# Shaping a minibinder against an ECF sigma factor

The target is an RNA polymerase sigma-70 factor of the ECF subfamily from Cytophagales, or possibly one domain of it. Sigma factors direct bacterial RNA polymerase to promoters. The site is mostly helical, with hydrophobic side chains interspersed among charged ones.

Target sequence: MGANRFKEDERQWLEDLVRGETASFTALYYRYGPRLHAHLLRMVKSEEEAREILQEVFLKIWEHRDRIDPDRPFGAYLYRIAENRVYDYFRKIAREKRMADHFLSNSVPFHTDPESDLQYRDSIQHLERAIQQLPPVRQKVYLLCKMEGKSYEEIAALLGISTATINDHIVKANRFIKGYLARYSDIVLSWLVYFWL

Starting minibinder, 78 residues: MRRSRRDRLDRFDGGELLDMTHRELRLFFRRNGISPYSFLLFSIYRDIIEEAFPGASREEKARFLRRLLEEIFREEGR

Predicted complex (target, then binder):
Amino acid sequence: MGANRFKEDERQWLEDLVRGETASFTALYYRYGPRLHAHLLRMVKSEEEAREILQEVFLKIWEHRDRIDPDRPFGAYLYRIAENRVYDYFRKIAREKRMADHFLSNSVPFHTDPESDLQYRDSIQHLERAIQQLPPVRQKVYLLCKMEGKSYEEIAALLGISTATINDHIVKANRFIKGYLARYSDIVLSWLVYFWL
Amino acid sequence: MRRSRRDRLDRFDGGELLDMTHRELRLFFRRNGISPYSFLLFSIYRDIIEEAFPGASREEKARFLRRLLEEIFREEGR
């Protein structure tokens, strides 16, 4: 009875998931999520990457919920999806490692690849756009501090605001610009390959 | 006019680039005629490497920064 109730509950959740019930999706996540996360963490050895793959797996389950067969082993299906994501992750890293090794050789200039030149120029344009999106006072504070090297006290005297306000502007500007570049710059993707090689 | 990469790069390995303060880095780029935006880009990517990729070795970070510096000097020398 207990083993059959366990399977009956999961079958019911899968039937409800096929019909689009979010509560059943949540129940499946709580049943399988912790174990799958531990499995992923053993394979990729990165907490952040394990979490990202876990999220991708469950997003795929939700997006394709209408094709799930409640009578087939859901755990095995879930783990197969997850392991395929891990394999694709390592295959991508291995390909990018071979490319990064080419650029790390003592004798080869970085910029012999025309695509490298485009990535750098694109990154400069993204930086300019990010700075232009800052509120006017924050932009001025950021440029005075980071480009001109003025102290908070010098900026305070120039703009008539406190050094605490200047620090708040710098913290928020740094966060915004870093997030902007991380999202829109191909150089950040090259660094991911470089770090995991 | 061609700028000498050897004169600008021989003084620094990537480890020195990791250890330079923001002020030292700004003055280094200014002395070499590098645009303020290229300096900011380099400085921000150094911060991203330090903050977002703690698992990378110091040697790996240094090699990438040296590569980025070489690209900046190439672009500014043309």

Initially, binder helix 3 meets target Lys146 and Gly149. Helix 4 lies against target residues including Tyr120, Ile124, Met147 and Leu181, while helix 5 reaches target Asp117, Tyr120 and Trp191.

All structures and binding effects described here are computed predictions, and none has been measured. Each variant is made from, and compared with, the best design so far, called the incumbent. Replacements are always in the binder.

## Helices 4 and 5

Ser38Ala ranks higher than the starting design and becomes the incumbent. This helix 4 serine hydrogen-bonds to target Tyr120, whereas alanine only grazes Tyr120 and Ile124. The binder settles differently: its Ile49 leaves target Trp191, its Phe12 meets target Met99, and its Glu16 forms a salt bridge with target Arg95. A small nonpolar group may suit these neighbours better than a hydroxyl, though the gain could also come from the new placement.

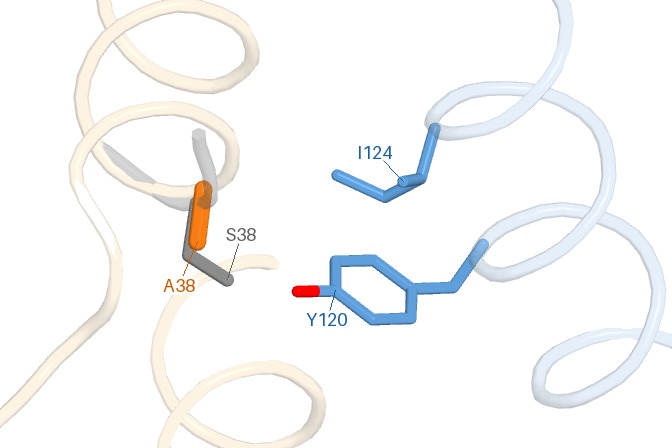
Ser38Ala beside target Tyr120 and Ile124, with the old binder overlaid on the new pose, the old side chain gray, the new one orange and target residues blue. Here and below, any dashes link polar atoms that lie close in one sampled model; the description keeps to bonds found in a majority of the models.

Arg74Asp ranks lower. Arginine on helix 5 pairs with target Asp117, while aspartate finds no lasting partner. The binder moves, undoing the contacts just gained with target Met99 and Arg95. Losing a positive charge opposite an acidic residue is a plausible cause.

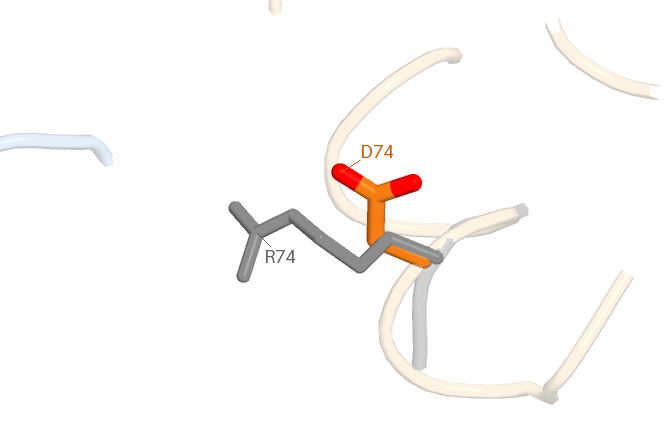
Arg74Asp, with the old binder overlaid and no target residue near enough to draw.

Glu60Phe + Leu69Gln, both on helix 5, also ranks below the incumbent. Position 60 trades target Phe195 for Trp196, and glutamine gives up the leucine's contact with target Phe103. The repositioned binder again loses contacts with target Met99 and Arg95. A polar amide is probably a poor substitute for leucine against an aromatic ring, but either replacement could be responsible.

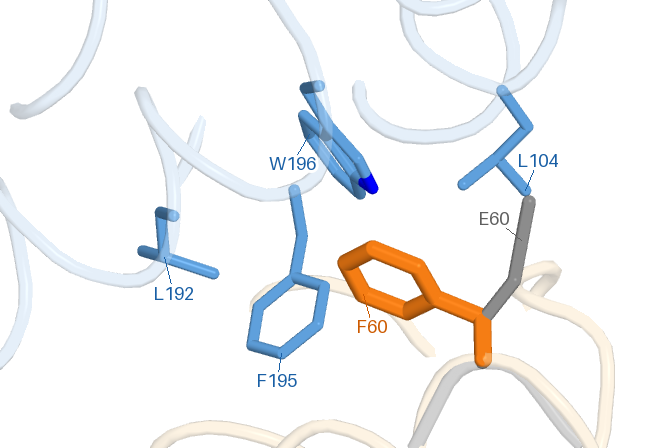
Glu60Phe with target Leu104, Leu192, Phe195 and Trp196, the old binder overlaid.

With Glu60Val + Arg74Val, the design ranks lower. Binder Val60 meets target Leu104 in place of Phe195, and binder Val74 cannot keep the salt bridge to target Asp117. The same contacts with target Met99 and Arg95 disappear as the binder moves. This fits a useful role for the arginine, although the change at position 60 confounds the comparison.

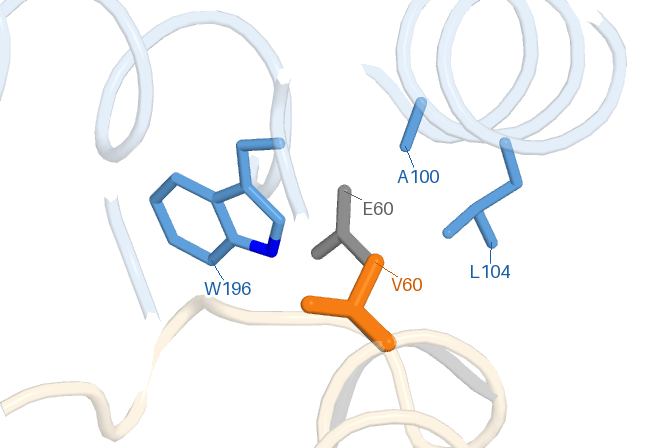
Glu60Val with target Ala100, Leu104 and Trp196, the old binder overlaid.

Ala52Met ranks about level and is not kept. The helix 4 alanine has no persistent partner, and the longer methionine only brushes target Ala182. Binder Ile49 regains target Trp191, but these additions apparently count for little.

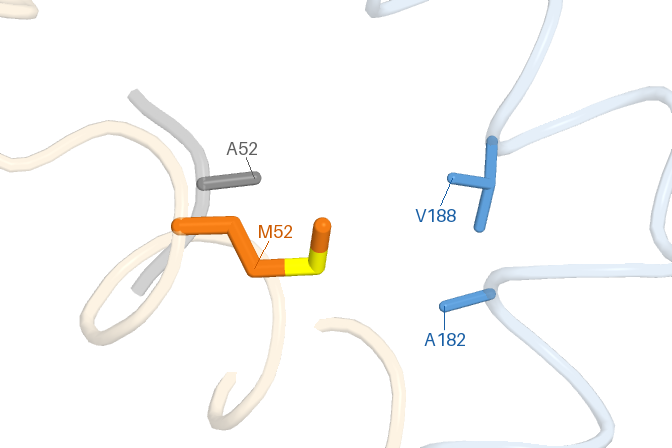
Ala52Met near target Ala182 and Val188.

Phe64Leu + Arg67Gln ranks higher, and both helix 5 replacements are carried forward. Binder Phe64 rests on target Trp191, whereas leucine reaches Trp191, Tyr194 and Phe195. Meanwhile, glutamine gives up the arginine's contact with target Tyr194. A branched aliphatic side chain may nest among these rings more easily than another ring does, but neither replacement is tested alone.

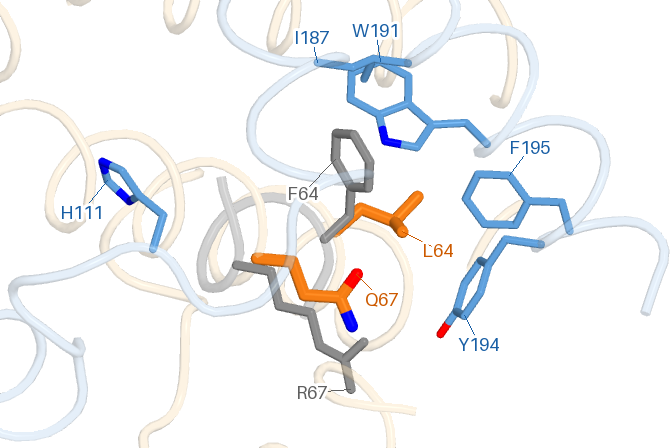
Phe64Leu + Arg67Gln with target His111, Ile187, Trp191, Tyr194 and Phe195.

## The N-terminal helices and the charged surfaces

Arg6Val, in helix 1, ranks lower than the new incumbent. Neither side chain engages the target consistently, so local contacts do not explain the result. Elsewhere, binder Phe12 leaves target His102, and salt bridges break between binder Glu16 and target Arg95 and between binder Arg23 and target Glu49. The effect may be indirect.

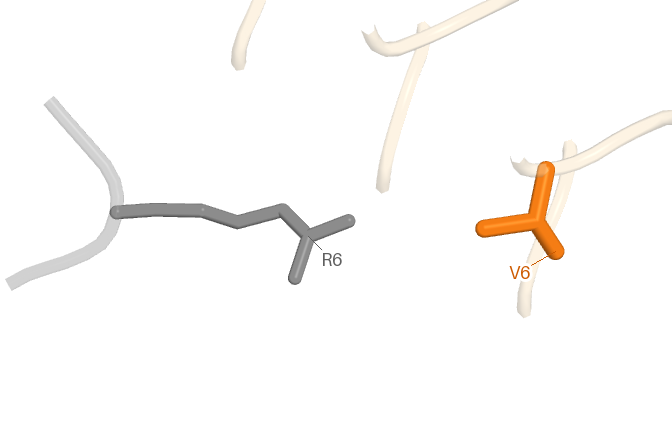
Arg6Val, with the old binder overlaid and no target residue within drawing range.

The pair Arg6Val + Asp10Arg ranks lower too. Position 6 remains unengaged, and arginine at position 10 loses the aspartate's faint contact with target His102. The binder changes position, its Phe12 leaving target Met99 and His102 and its Glu16 no longer bridging to target Arg95. The added arginine does not rescue Arg6Val.

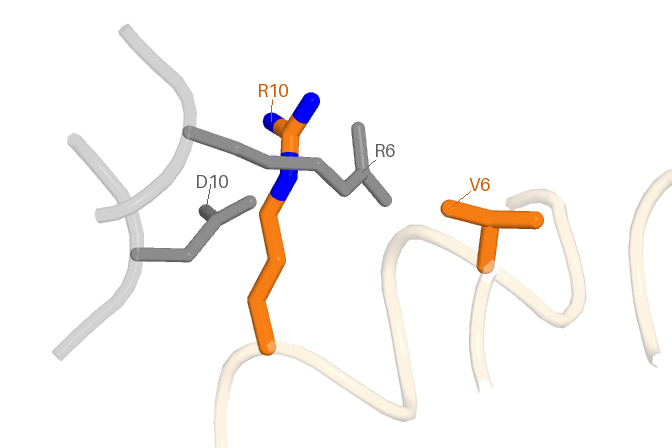
Arg6Val + Asp10Arg, with the old binder overlaid and no target residue close enough to show.

Arg26Lys ranks far lower. This helix 3 arginine forms a salt bridge with target Glu48 and lies against Met147 and Gly149. Lysine merely skims target Met147, Glu148 and Gly149, and binder Phe12 loses target His102. Since the charge is unchanged, the likely difference is arginine's longer reach and its flat guanidinium group, which can both pack and donate several hydrogen bonds.

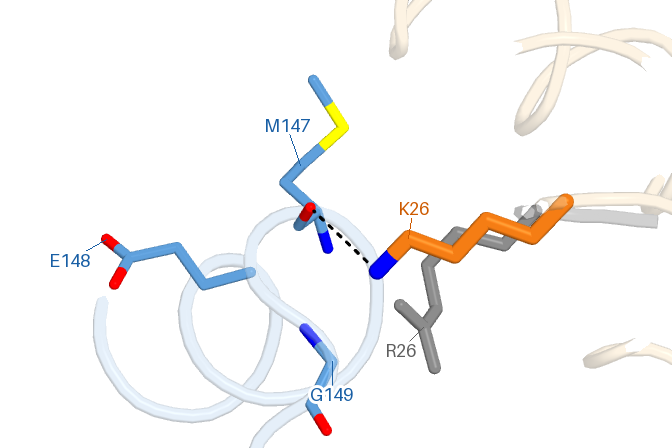
Arg26Lys beside target Met147, Glu148 and Gly149, the old binder overlaid.

Glu16Met + Glu76Arg leaves the ranking about the same, so the incumbent stays. On helix 2, methionine lies along target Arg95 and Glu96 but forfeits the salt bridge to Arg95. On helix 5, arginine swaps a hydrogen bond to target Tyr120 for a glancing contact with Leu104. Binder Glu71 gains packing and a backbone hydrogen bond at target Asp117, while binder Arg78 approaches the similarly charged target Arg121. Gains and losses may cancel.

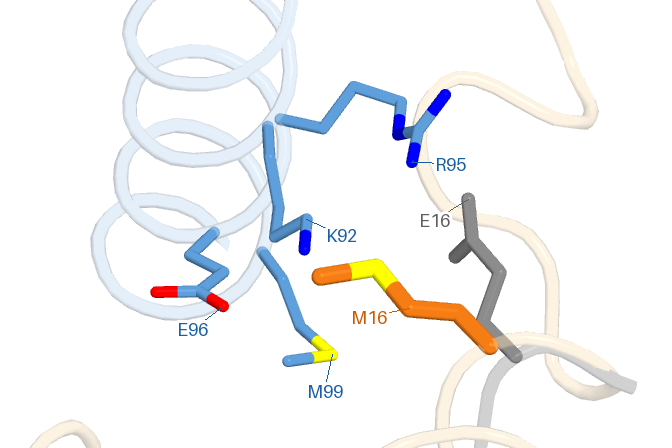
Glu16Met with target Lys92, Arg95, Glu96 and Met99.

His22Glu + Glu71Ile ranks higher and takes over as incumbent. On helix 3, histidine simply rests against target Lys146, whereas glutamate forms a salt bridge with it. On helix 5, a glutamate near the negative target Asp117 gives way to an isoleucine that fits against target Ser116 and Tyr120. Binder Phe12 loses target His102. Adding an attraction and removing a repulsion could both help, and their shares cannot be separated.

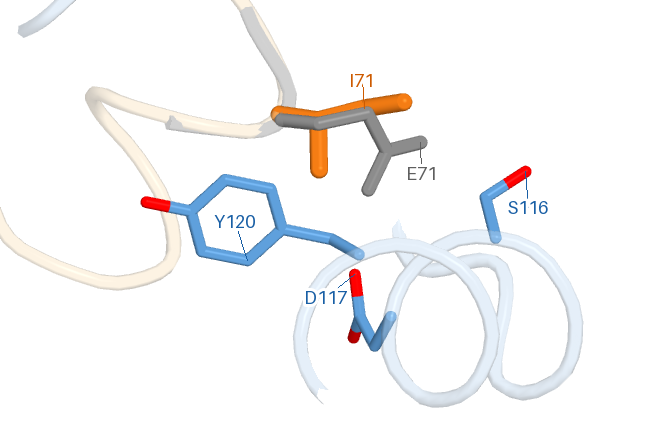
Glu71Ile beside target Ser116, Asp117 and Tyr120.

## Around target Phe195 and the Lys92 to Leu104 stretch

Glu60Gln ranks about even with the incumbent and is not adopted. Both side chains lie against target Phe195, suggesting that this contact does not need the charge. Elsewhere, binder Arg74 picks up target Thr112, and binder Met20 leaves target Glu96.

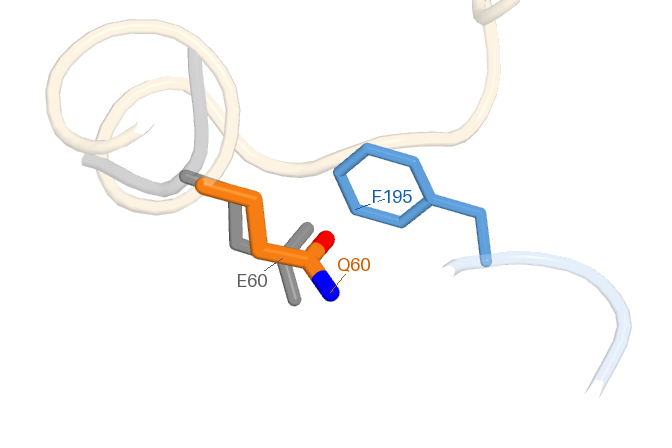
Glu60Gln next to target Phe195.

The Glu24Ile variant ranks lower. The helix 3 glutamate lies against target Lys92 and pairs with its charge, while isoleucine holds on to nothing. Binder Phe12 and Met20 also lose target Met99 and Glu96, respectively, and the salt bridge from binder Glu16 to target Arg95 breaks. The glutamate may help anchor this side of the interface.

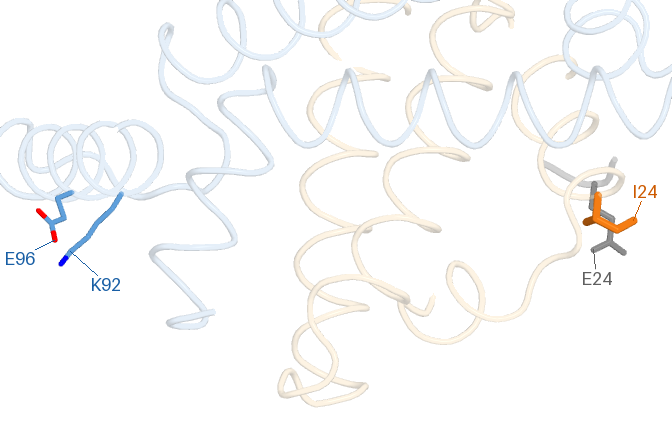
Glu24Ile with target Lys92 and Glu96.

Phe12Tyr + Phe73Met likewise ranks lower. Binder Phe12, in a loop, contacts target Met99 and Phe103, and binder Phe73, on helix 5, covers target Ala100, Phe103 and Leu104. Neither new side chain stays in contact. The binder reorients, gaining some packing at target Arg121 but losing further interactions with Arg95, Glu96 and Met99. This hydrophobic patch may prefer plain phenyl rings, although the pair does not reveal which position matters more.

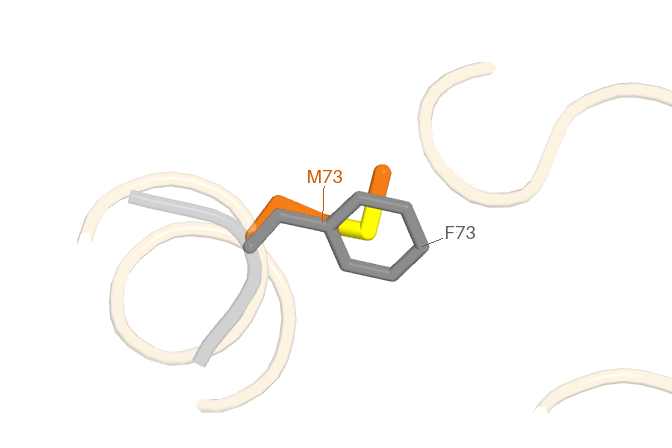
Phe73Met, with the old binder overlaid and no target residue near enough to appear.

## Helix 4 and its neighbours

For Ser35Thr, the ranking is essentially unchanged, and serine stays. Neither residue, in the loop before helix 4, has a regular target partner. Binder Tyr45 and Glu51 gain packing against target Ser185 and Lys178, respectively, while binder Met20 loses target Glu96, with no evident net effect.

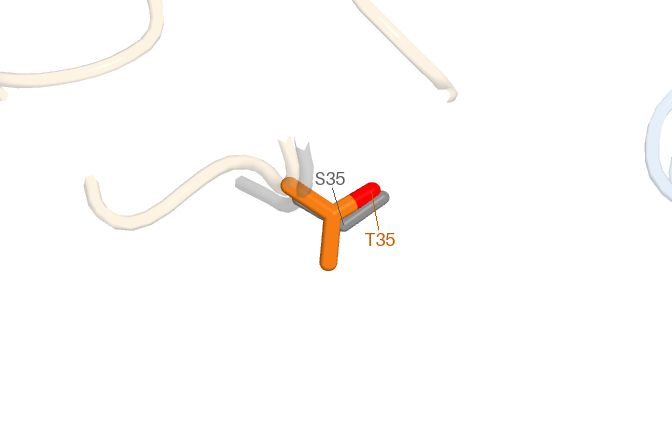
Ser35Thr, with no target residue close enough to draw.

Tyr45Leu ranks higher and is carried forward. The helix 4 tyrosine hydrogen-bonds to target Ser123 and Ser185 and contacts Leu181, Ile187, Val188 and Trp191. Leucine keeps only target Ile187 and Trp191. However, binder Ile48 now reaches target Leu181 and Ala182, and binder Ile49 reaches target Phe195. The smaller side chain may let its neighbours sit more snugly. Interface hydrogen bonds can also be worth less than they appear, because polar groups must shed water to form them.

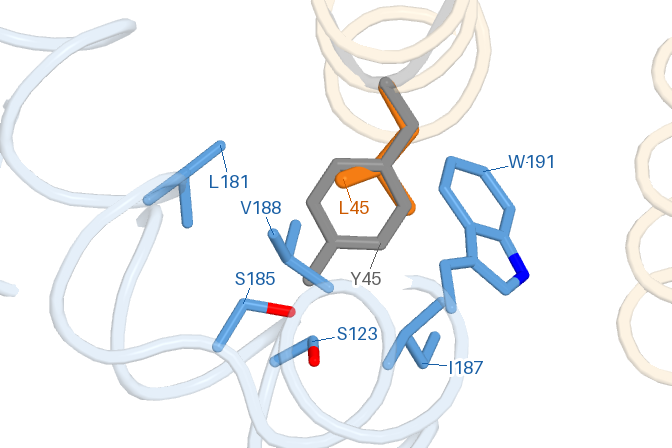
Tyr45Leu among target Ser123, Leu181, Ser185, Ile187, Val188 and Trp191.

Arg74Asp, made on this incumbent, again ranks lower. In place of the salt bridge, a negative charge now sits beside target Asp117. As the binder moves, its Arg26 gains a hydrogen bond to the backbone of target Met147 and its Leu40 meets target Leu127. However, its Phe12 leaves target Met99 and Phe103, and its Glu16 no longer rests on target Arg95. The same outcome in two backgrounds suggests that the arginine's salt bridge helps position the binder.

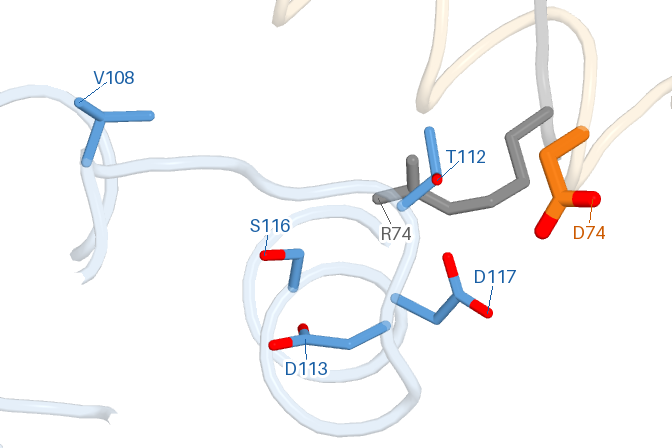
Arg74Asp with target Val108, Thr112, Asp113, Ser116 and Asp117.

## The whole interface

The best design carries Ser38Ala + Phe64Leu + Arg67Gln + His22Glu + Glu71Ile + Tyr45Leu. It ranks far higher than the start, and its interface is predicted with confidence.

Final sequence: MRRSRRDRLDRFDGGELLDMTERELRLFFRRNGISPYAFLLFSILRDIIEEAFPGASREEKARLLRQLLEIIFREEGR

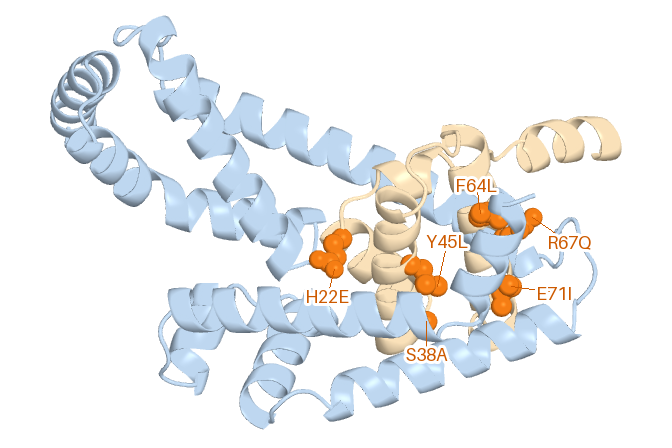
The final complex, with the target pale blue, the binder pale orange and side chains that differ from the start as orange spheres.

The predictions favor a hydrophobic face built from moderately sized side chains. On helix 4, that means alanine at 38 and leucine at 45, the latter facing target Ile187 and Trp191. On helix 5, leucine at 64 meets the aromatic cluster around target Trp191, and isoleucine at 71 meets target Tyr120, though each is supported only as part of a pair. Binder Tyr37, Leu40, Leu41, Ile44 and Ile48 also carry the modelled interface but are never varied. Paired variants further suggest keeping binder Phe12, Leu69 and Phe73 around target Phe103.

Around this face, the predictions favor specific charged side chains: arginine at 26 near target Gly149, arginine at 74 opposite target Asp117, glutamate at 24 by target Lys92 and, probably, glutamate at 22 by target Lys146. They argue against acidic residues at binder positions 74 and probably 71, against treating lysine as a substitute for binder Arg26, and against assuming that a residue outside the interface, such as binder Arg6, is free to change.